The target was a DUF523 domain-containing protein.

Target sequence: MKKILVSSCLLGAPVRYDGKGQELAHPQITTWQLQGRIMPLCPEVAGGLPIPRAPAEIRHGKVITNDDEDVTAAFRLGAKKALQLCMSHNIRFALLKESSPSCGRNTIYDGSHQGIKVAGMGLTAALLEQNGIKVFSEIQMPALLKALAAC

Starting nanobody sequence: QVQLQESGGGLVQAGSSLRLACAATGSFFSGYIFGWYRQAPGKQRGMVAIIDSDGDTVYADSVKGRFTISRDNAKNTVYLQMNSLKPEDTATYYCHANYYVYVSRKLVAYQYWGQGTQVTVSS

Structure prediction before any mutation:
């Protein structure tokens, strides 16, 4: 069975910047877990960042914390690890957390640290899409299921 | 379980060099991602440098070209070579170790912090 890359926080892992998870309550997640299809990853943790960590947003192509530190290089390392994992396991689909500066597929925050969302992709989502891996967020579960069925 | 002990901090003049060391005790060294972080009073703990298990490195822009992170797996030690020190480098420097393993469907992440070593750079 083909594996799916899934953001670890959507599986309930306490890996977000604030030390929390954000488990997605969807029956398909349980099915994929029982089938052994889930390949979990948190790109920010894979890039070496601690839990907890300062919140970060994308600003002019860089990832900047709320106290103006540039953490782009760590985010890029995490994105590279995600792509390597996908290539080594022939993973063609990813389910990533919406609005994250690493994983956002359709929206990201605007870099002001004021809770304002704009259209855009996080660094991991963008790198995976550029390399032929189809990325969906938790708000796109029907589209993901349709794409998996067409294979 | 890993314990981290930093050493090599001190008071130095601007333009000087220091070498910090982080000795790791406990079972498994080579699989860990290590980092140096620093915290000045009133500020959040900020990333300085990271070195992963493959030896890939990343640096904060403020230290790039002046600081070098390295690891010696035989000695279970991570180093931070700090050249051309500036007063703004004054902070407590912390070693961080991160190891994660995927067990079936779950990420298990282990994190460890050292106690910190003070670096003070006078002008």
């Amino acid at each position: 069975m083909k594996k799916i890359l899934v953001s670890s926080c959507l599986l309930g892992a306490p890996v977000r910047y604030d030390g929390k998870g954000q488990e997605l309550a969807h029956p398909q997640i349980t099915t994929w877990q029982l089938q052994g299809r889930i390949m979990p990853l948190c790109p920010e943790v894979a890039g070496g960042l601690p839990i907890p960590r300062a919140p970060a947003e994308i600003r002019h192509g860089k990832v900047i914390t709320n106290d103006d530190e540039d953490v782009t290089a760590a985010f890029r390392l995490g994105a590279k690890k995600a792509l390597q994992l996908c290539m080594s396991h022939n993973i063609r689909f990813a389910l990533l957390k919406e609005s994250s500066p690493s994983c956002g597929r359709n929206t990201i925050y605007d870099g002001s640290h004021q809770g304002i969302k704009v259209a855009g992709m996080g660094l991991t989502a963008a790198l995976l899409e550029q390399n032929g891996i189809k990325v969906f967020s938790e708000i796109q579960m029907p589209a993901l299921l349709k794409a998996l069925a067409a294979c | 379980q890993v314990q981290l002990q930093e050493s090599g901090g001190g008071l130095v003049q601007a333009g000087s060099s220091l070498r910090l060391a982080c000795a790791a005790t406990g079972s498994f060294f080579s699989g860990y991602i290590f980092g140096w972080y620093r915290q000045a009073p009133g500020k959040q703990r900020g990333m300085v440098a990271i070195i992963d298990s493959d030896g890939d490195t990343v640096y904060a822009d403020s230290v790039k070209g002046r600081f070098t992170i390295s690891r010696d797996n035989a000695k279970n030690t991570v180093y931070l070579q700090m050249n051309s020190l500036k007063p703004e480098d004054t902070a407590t420097y912390y070693c961080h170790a991160n190891y994660y393993v995927y067990v079936s469907r779950k990420l298990v992440a282990y994190q460890y912090w050292g106690q910190g070593t003070q670096v003070t750079v006078s002008s």

All structures and binding effects described here were predicted by computation, and none was measured.

## Mutant 1

Binding-wise, the Val58→Trp, Tyr100→Trp and Arg105→His mutant was predicted to be severely impaired. Originally, binder Val58 lay against target Ala73 and Leu77, Tyr100 against target Val45 and Ala46, and Arg105 grazed target Gln33. The mutant could not be placed reliably, so crowding by the tryptophans was only a guess. The starting nanobody remained the working design.

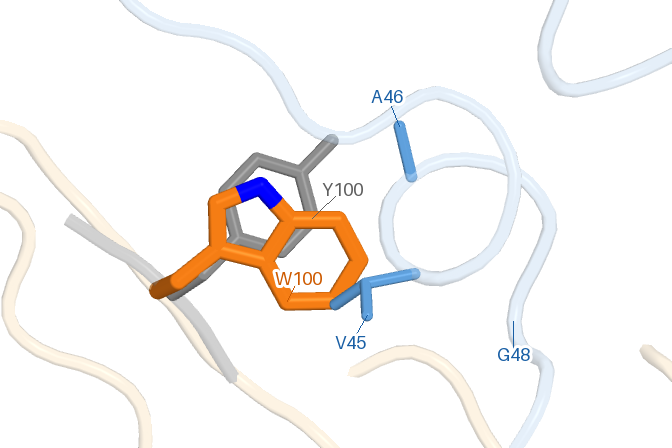
Tyr100→Trp laid onto the earlier pose, with the old side chain gray, the new one orange, and target Val45, Ala46 and Gly48 blue. These views use one predicted model apiece and draw its polar contacts as dashes; the text follows the consensus of the predictions, so the two can differ.

## Mutant 2

Relative to the working design, Arg105→Ser, Leu107→Glu and Ala109→Met in CDR3 made the predicted interaction much stronger. Leu107 had simply rested against target Ser8, whereas Glu107 hydrogen-bonded to it and touched target Pro40. Met109 reached target Val15, where alanine had no lasting contact, and Ser105 had no steady partner. Binder Tyr100 also gained a hydrogen bond to target Ser8.

A carboxylate suits a serine hydroxyl and methionine suits a nonpolar valine, so either may have helped. This mutant became the working design.

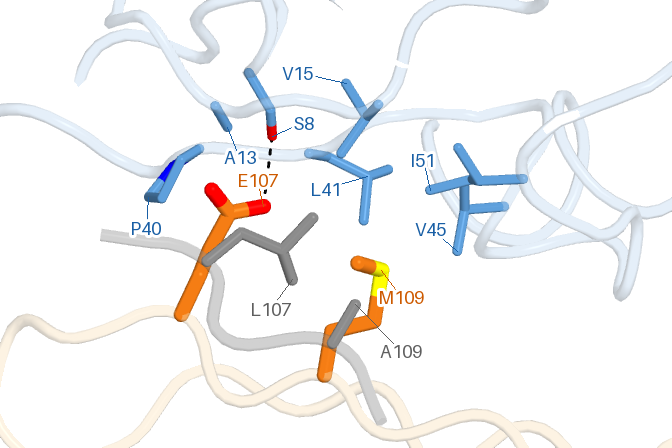
Leu107→Glu and Ala109→Met, with target Ser8, Val15 and Pro40.

## Mutant 3

The Glu107→Leu and Met109→Ala form was predicted to grip the target far less tightly. Leu107 touched target Pro40 and Leu41 but offered no hydrogen bond to Ser8, while Ala109 lost target Val15 and only brushed Val45. Because binder Ser105 was retained, this reversal tied the earlier gain to position 107, 109 or both.

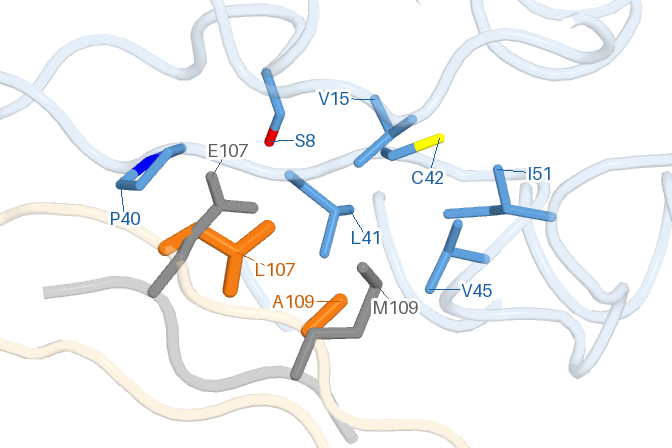
Glu107→Leu and Met109→Ala, with target Ser8, Val15, Pro40 and Val45.

## Mutant 4

For the Ile50→Arg, Tyr59→Trp and Tyr100→Met mutant, computed binding strength shrank sharply. Ile50 had sat against target Gly48, Tyr59 had skimmed target Ala73, and Tyr100 had hydrogen-bonded to target Ser8 and the Cys42 backbone. No dependable complex emerged to show which replacement did the harm.

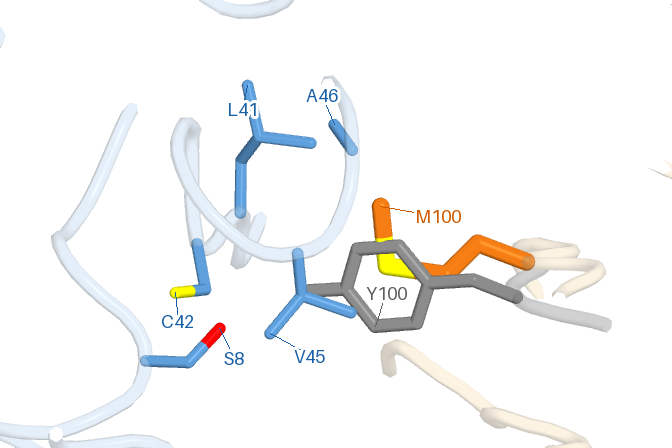
Tyr100→Met, with target Ser8, Cys42 and Val45.

## Mutant 5

Grafting Ile33→Leu, Asp52→His and Asp56→Met onto the working design greatly loosened its modelled grip. Ile33 had touched target Gly48, while Asp52 and Asp56 in CDR2 had formed salt bridges with target Lys81 and Lys80, respectively. The new pose was uncertain, but removing negative charge opposite these lysines was a plausible cost.

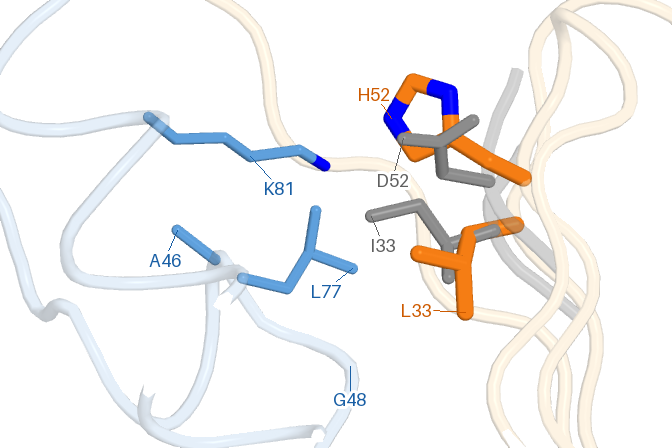
Ile33→Leu and Asp52→His, with target Gly48 and Lys81.

## Mutant 6

After Ile50→Tyr, Asn98→Tyr and Gln111→Phe, the nanobody was expected to bind far more loosely. Ile50 had met target Gly48, and Asn98 and Gln111 had hydrogen-bonded to the target backbone at Val45 and Ile51. Aromatic rings may have been too bulky so near that backbone, although no trustworthy pose confirmed it.

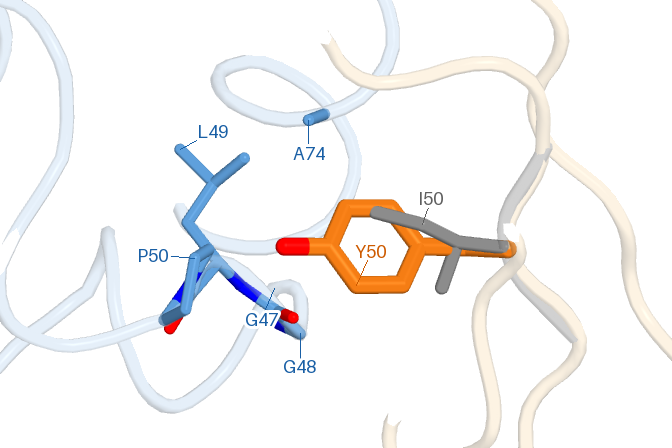
Ile50→Tyr laid onto the earlier pose, with target Gly47, Gly48 and Leu49.

## Mutant 7

In predicted binding, the Asp52→Glu, Asn98→Arg and Tyr102→Phe mutant was badly impaired. Asp52 had paired with target Lys81, while Asn98 and Tyr102 had hydrogen-bonded to the target backbone at Val45 and Ile38. The mutant had no reliable placement, leaving the cause unresolved.

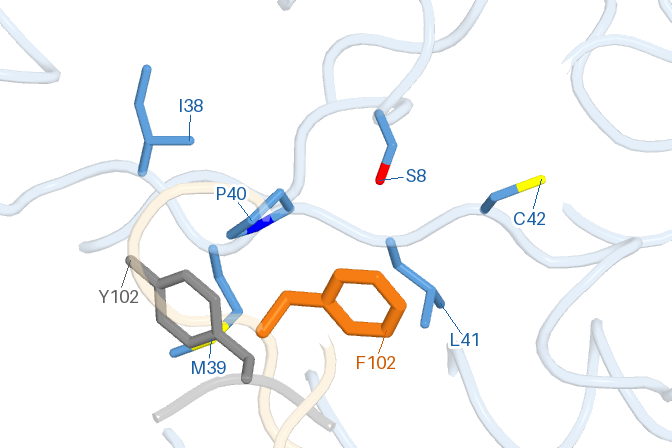
Tyr102→Phe, with target Ile38, Met39 and Pro40.

## Mutant 8

Compared with the working design, Tyr102→Phe and Glu107→Ala made the modelled interaction weaker. Phe102 stayed against target Pro40 but lost the backbone hydrogen bond to Ile38, and Ala107 scarcely reached target Ser8. Binder Met109 also left target Val15. Both replacements removed hydrogen-bonding groups, so neither could be blamed alone.

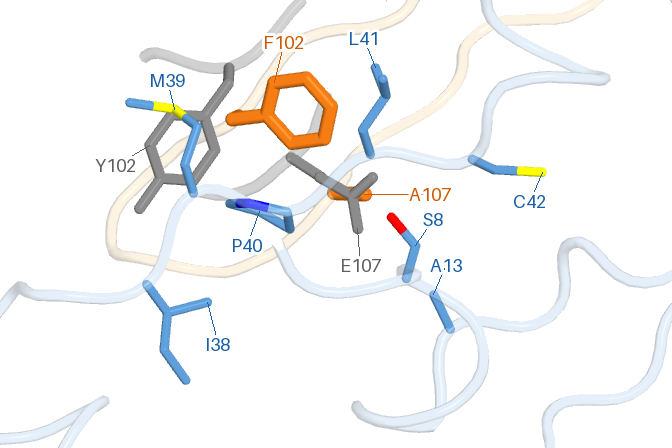
Tyr102→Phe and Glu107→Ala, with target Ser8, Ile38 and Pro40.

## Mutant 9

The Asp52→Asn and Tyr100→Trp form was computed to hold the target much less tightly. Asparagine lacked the charge that had paired with target Lys81, and tryptophan put a larger ring where tyrosine had fitted against target Leu41, Cys42, Val45 and Ala46. As in mutant 1, no convincing pose was found, which cast suspicion on Trp100 without isolating it.

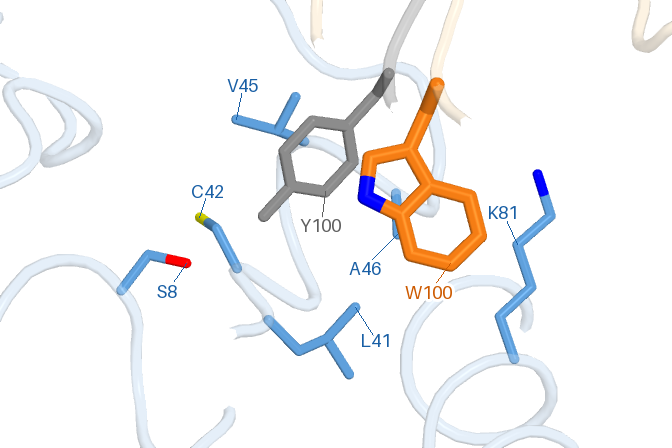
Tyr100→Trp, with target Leu41, Cys42, Val45 and Ala46.

## Mutant 10

With Asn98→Ile and Tyr100→Leu, predicted binding strength fell. Ile98 exchanged a backbone hydrogen bond for nonpolar contact at target Val45. Leu100 kept target Val45 and Ala46 but lost Ser8, Leu41 and Cys42, perhaps because leucine is shorter than tyrosine and has no polar tip.

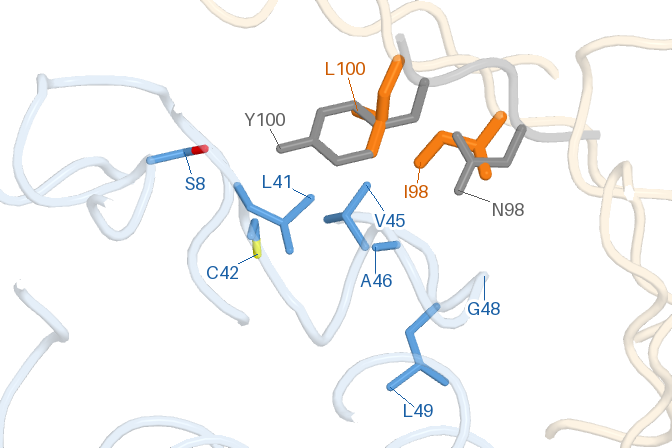
Tyr100→Leu and Asn98→Ile, with target Ser8, Val45 and Ala46.

## Mutant 11

Adding Ile33→Met, Tyr100→Lys and Tyr102→Phe to the working design loosened its predicted grip drastically. Met33 spread beyond target Gly48 to Ala46 and Gly47, but Lys100 retained only target Val45, and Phe102 only target Pro40. The loss of hydrogen bonds and a positive charge beside a nonpolar patch may have outweighed the extra contact.

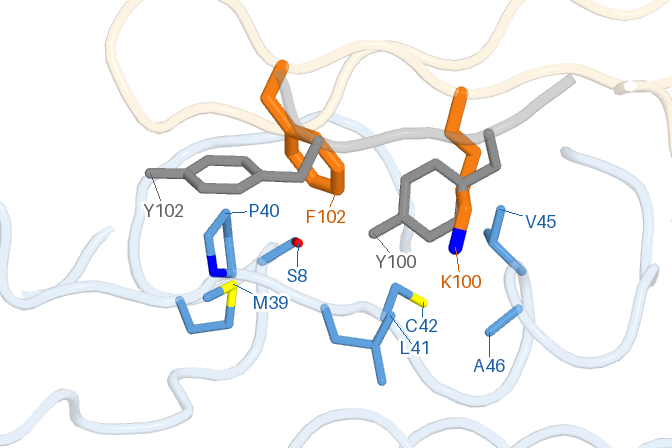
Tyr100→Lys and Tyr102→Phe, with target Pro40, Val45 and Ala46.

## Mutant 12

After Asn98→Leu and Lys106→Leu, the nanobody was expected to bind more tightly. Leu98 gave up asparagine's hydrogen bond to the target Val45 backbone and nestled against Val45 and Gly48. Binder position 106 had no steady contact before or after. Nonpolar packing at 98 was therefore the likelier explanation, though it was not tested alone. Both replacements entered the working design.

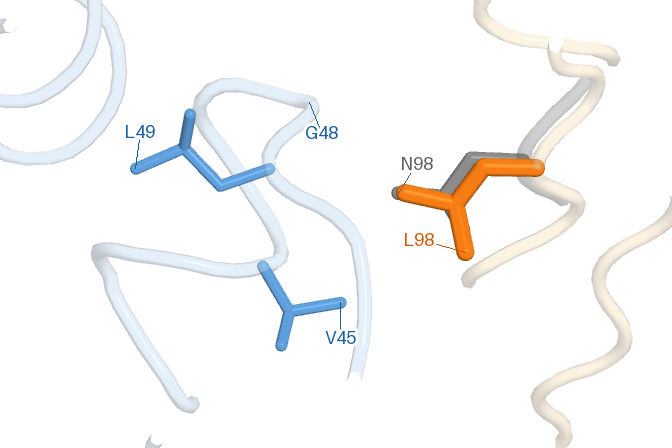
Asn98→Leu, with target Val45, Gly48 and Leu49.

## Mutant 13

Binding-wise, the Val58→Lys, Tyr100→Leu and Glu107→Val mutant was modelled as heavily impaired. Tyr100 and Glu107 had each hydrogen-bonded to target Ser8, which their nonpolar successors could not do. Lysine also brought charge where valine had met target Ala73 and Leu77. Without a credible pose, these remained possible causes only.

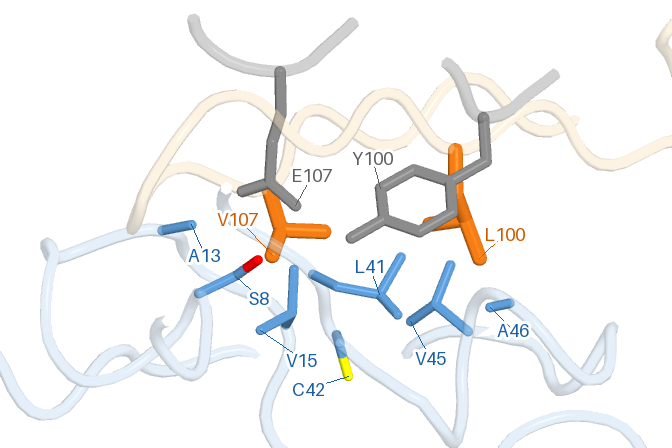
Glu107→Val and Tyr100→Leu laid onto the earlier pose, with target Ser8, Cys42 and Val45.

## Mutant 14

Relative to the working design, Asp54→Gln, Leu98→Phe and Tyr100→Glu weakened the computed interaction. Gln54 lost the salt bridge to target Lys81, while Phe98 kept leucine's partners. Glu100 paired with target Lys81 but abandoned tyrosine's contacts, and binder Glu107 lost target Ser8 and Pro40. The new salt bridge apparently did not repay these losses.

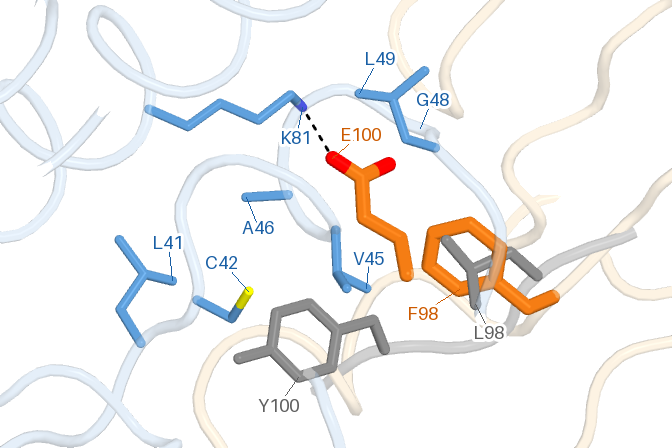
Tyr100→Glu and Leu98→Phe, with target Val45, Gly48 and Lys81.

## Mutant 15

The Val58→Ala, Ser104→Gly and Met109→Val form was predicted to grip the target more tightly. Ala58 still touched target Ala73 and Leu77, Val109 kept target Val45 and Ile51 while losing Val15, and position 104 remained without a steady partner. Elsewhere, binder Ile33, Ile50 and Asp56 gained contacts with target Ala46, Gly47 and Lys81, respectively, although binder Tyr100 lost its hydrogen bonds.

Smaller side chains may have let the surfaces settle together differently. All three replacements were carried into the working design.

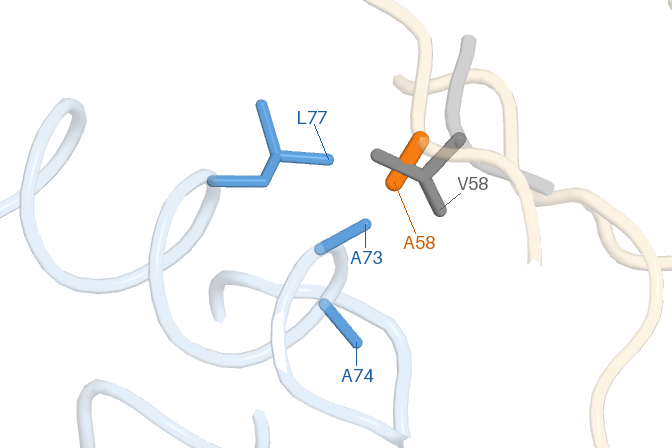
Val58→Ala, with target Ala73, Ala74 and Leu77.

## Mutant 16

For the Ile33→Thr, Tyr100→Gln and Tyr102→Phe mutant, predicted binding strength persisted at about the same level. Thr33 lost target Ala46 and only grazed Gly48. Gln100 kept target Val45 but not Leu41 or Ala46, and Phe102 lost a hydrogen bond to the target Pro40 backbone while gaining Leu41. These thinner contacts did not explain the tolerance. The working design was kept.

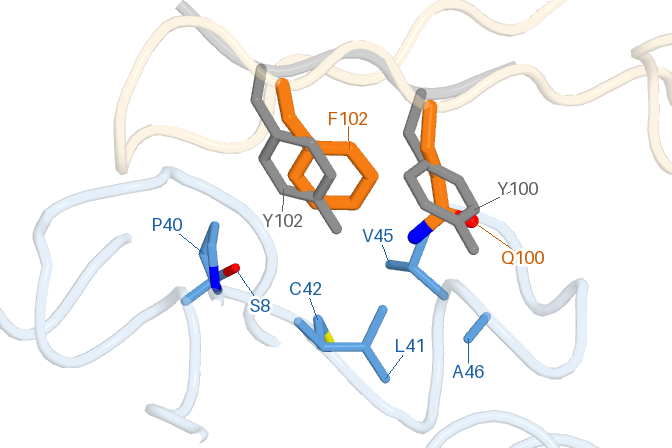
Tyr100→Gln and Tyr102→Phe, with target Pro40, Leu41 and Val45.

## Mutant 17

Grafting Asp52→Ser and Leu98→His onto the working design left its modelled grip essentially unchanged. Ser52 replaced the salt bridge to target Lys81 with a hydrogen bond. His98 kept contact with target Val45, hydrogen-bonded to its backbone and reached Gly48. Each position thus retained its partner, which may explain the tie. Neither replacement was adopted.

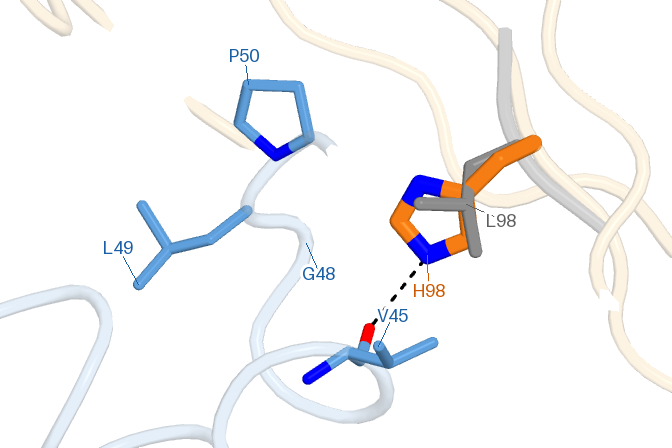
Leu98→His, with target Val45 and Gly48.

## Mutant 18

After Phe28→Leu, Tyr100→Gln and Val108→Tyr, the nanobody was expected to bind much as before. Positions 28 and 108 had no lasting target contact in either form. Gln100 again kept only target Val45, suggesting that this working design did not depend on the tyrosine ring. These replacements were not carried forward.

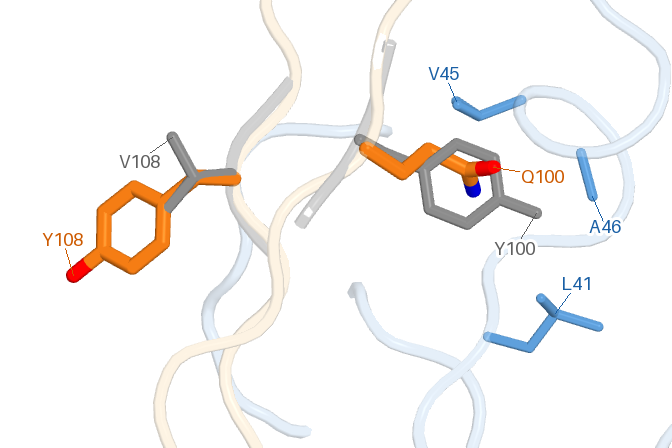
Tyr100→Gln and Val108→Tyr, with target Leu41, Val45 and Ala46.

## The resulting design

Mutant 15 was the best overall, with predicted binding far stronger than at the start. It carried Val58→Ala, Asn98→Leu, Ser104→Gly, Arg105→Ser, Lys106→Leu, Leu107→Glu and Ala109→Val.

Final sequence: QVQLQESGGGLVQAGSSLRLACAATGSFFSGYIFGWYRQAPGKQRGMVAIIDSDGDTAYADSVKGRFTISRDNAKNTVYLQMNSLKPEDTATYYCHALYYVYVGSLEVVYQYWGQGTQVTVSS

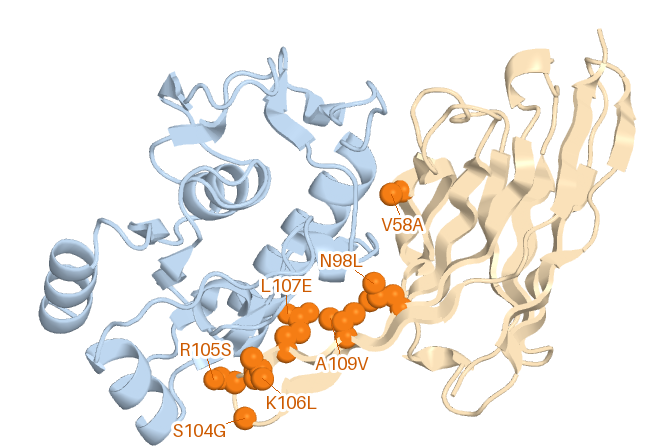
The whole final complex, with the target pale blue, the binder pale orange, and side chains that differ from the start as orange spheres.

## What the predictions favored

In CDR3, the predictions favored glutamate at 107, hydrogen-bonding to target Ser8, together with methionine or valine at 109 against target Val45 and Ile51. This pair had the most direct support. Leucine or histidine suited binder position 98, and tyrosine or, in the final background, glutamine suited 100, both facing target Val45. An aromatic ring at binder position 102 covered target Pro40.

In CDR2, the favored design kept aspartates at 52, 54 and 56 opposite target Lys80 and Lys81, though serine was tolerated at 52. A small nonpolar residue at 58 faced target Ala73 and Leu77. Binder Ile33, Tyr37, Ile50, His96, Gln111 and Trp113 lined the target's stretch from Ala46 to Ile51.

The predictions disfavored mutants with tryptophan, methionine, leucine or a charged residue at binder position 100, large residues at 50 or 58, a nonpolar residue at 107, or joint loss of Asp52 and Asp56. Each of these came with other replacements, so the warnings apply most firmly to the combinations tried.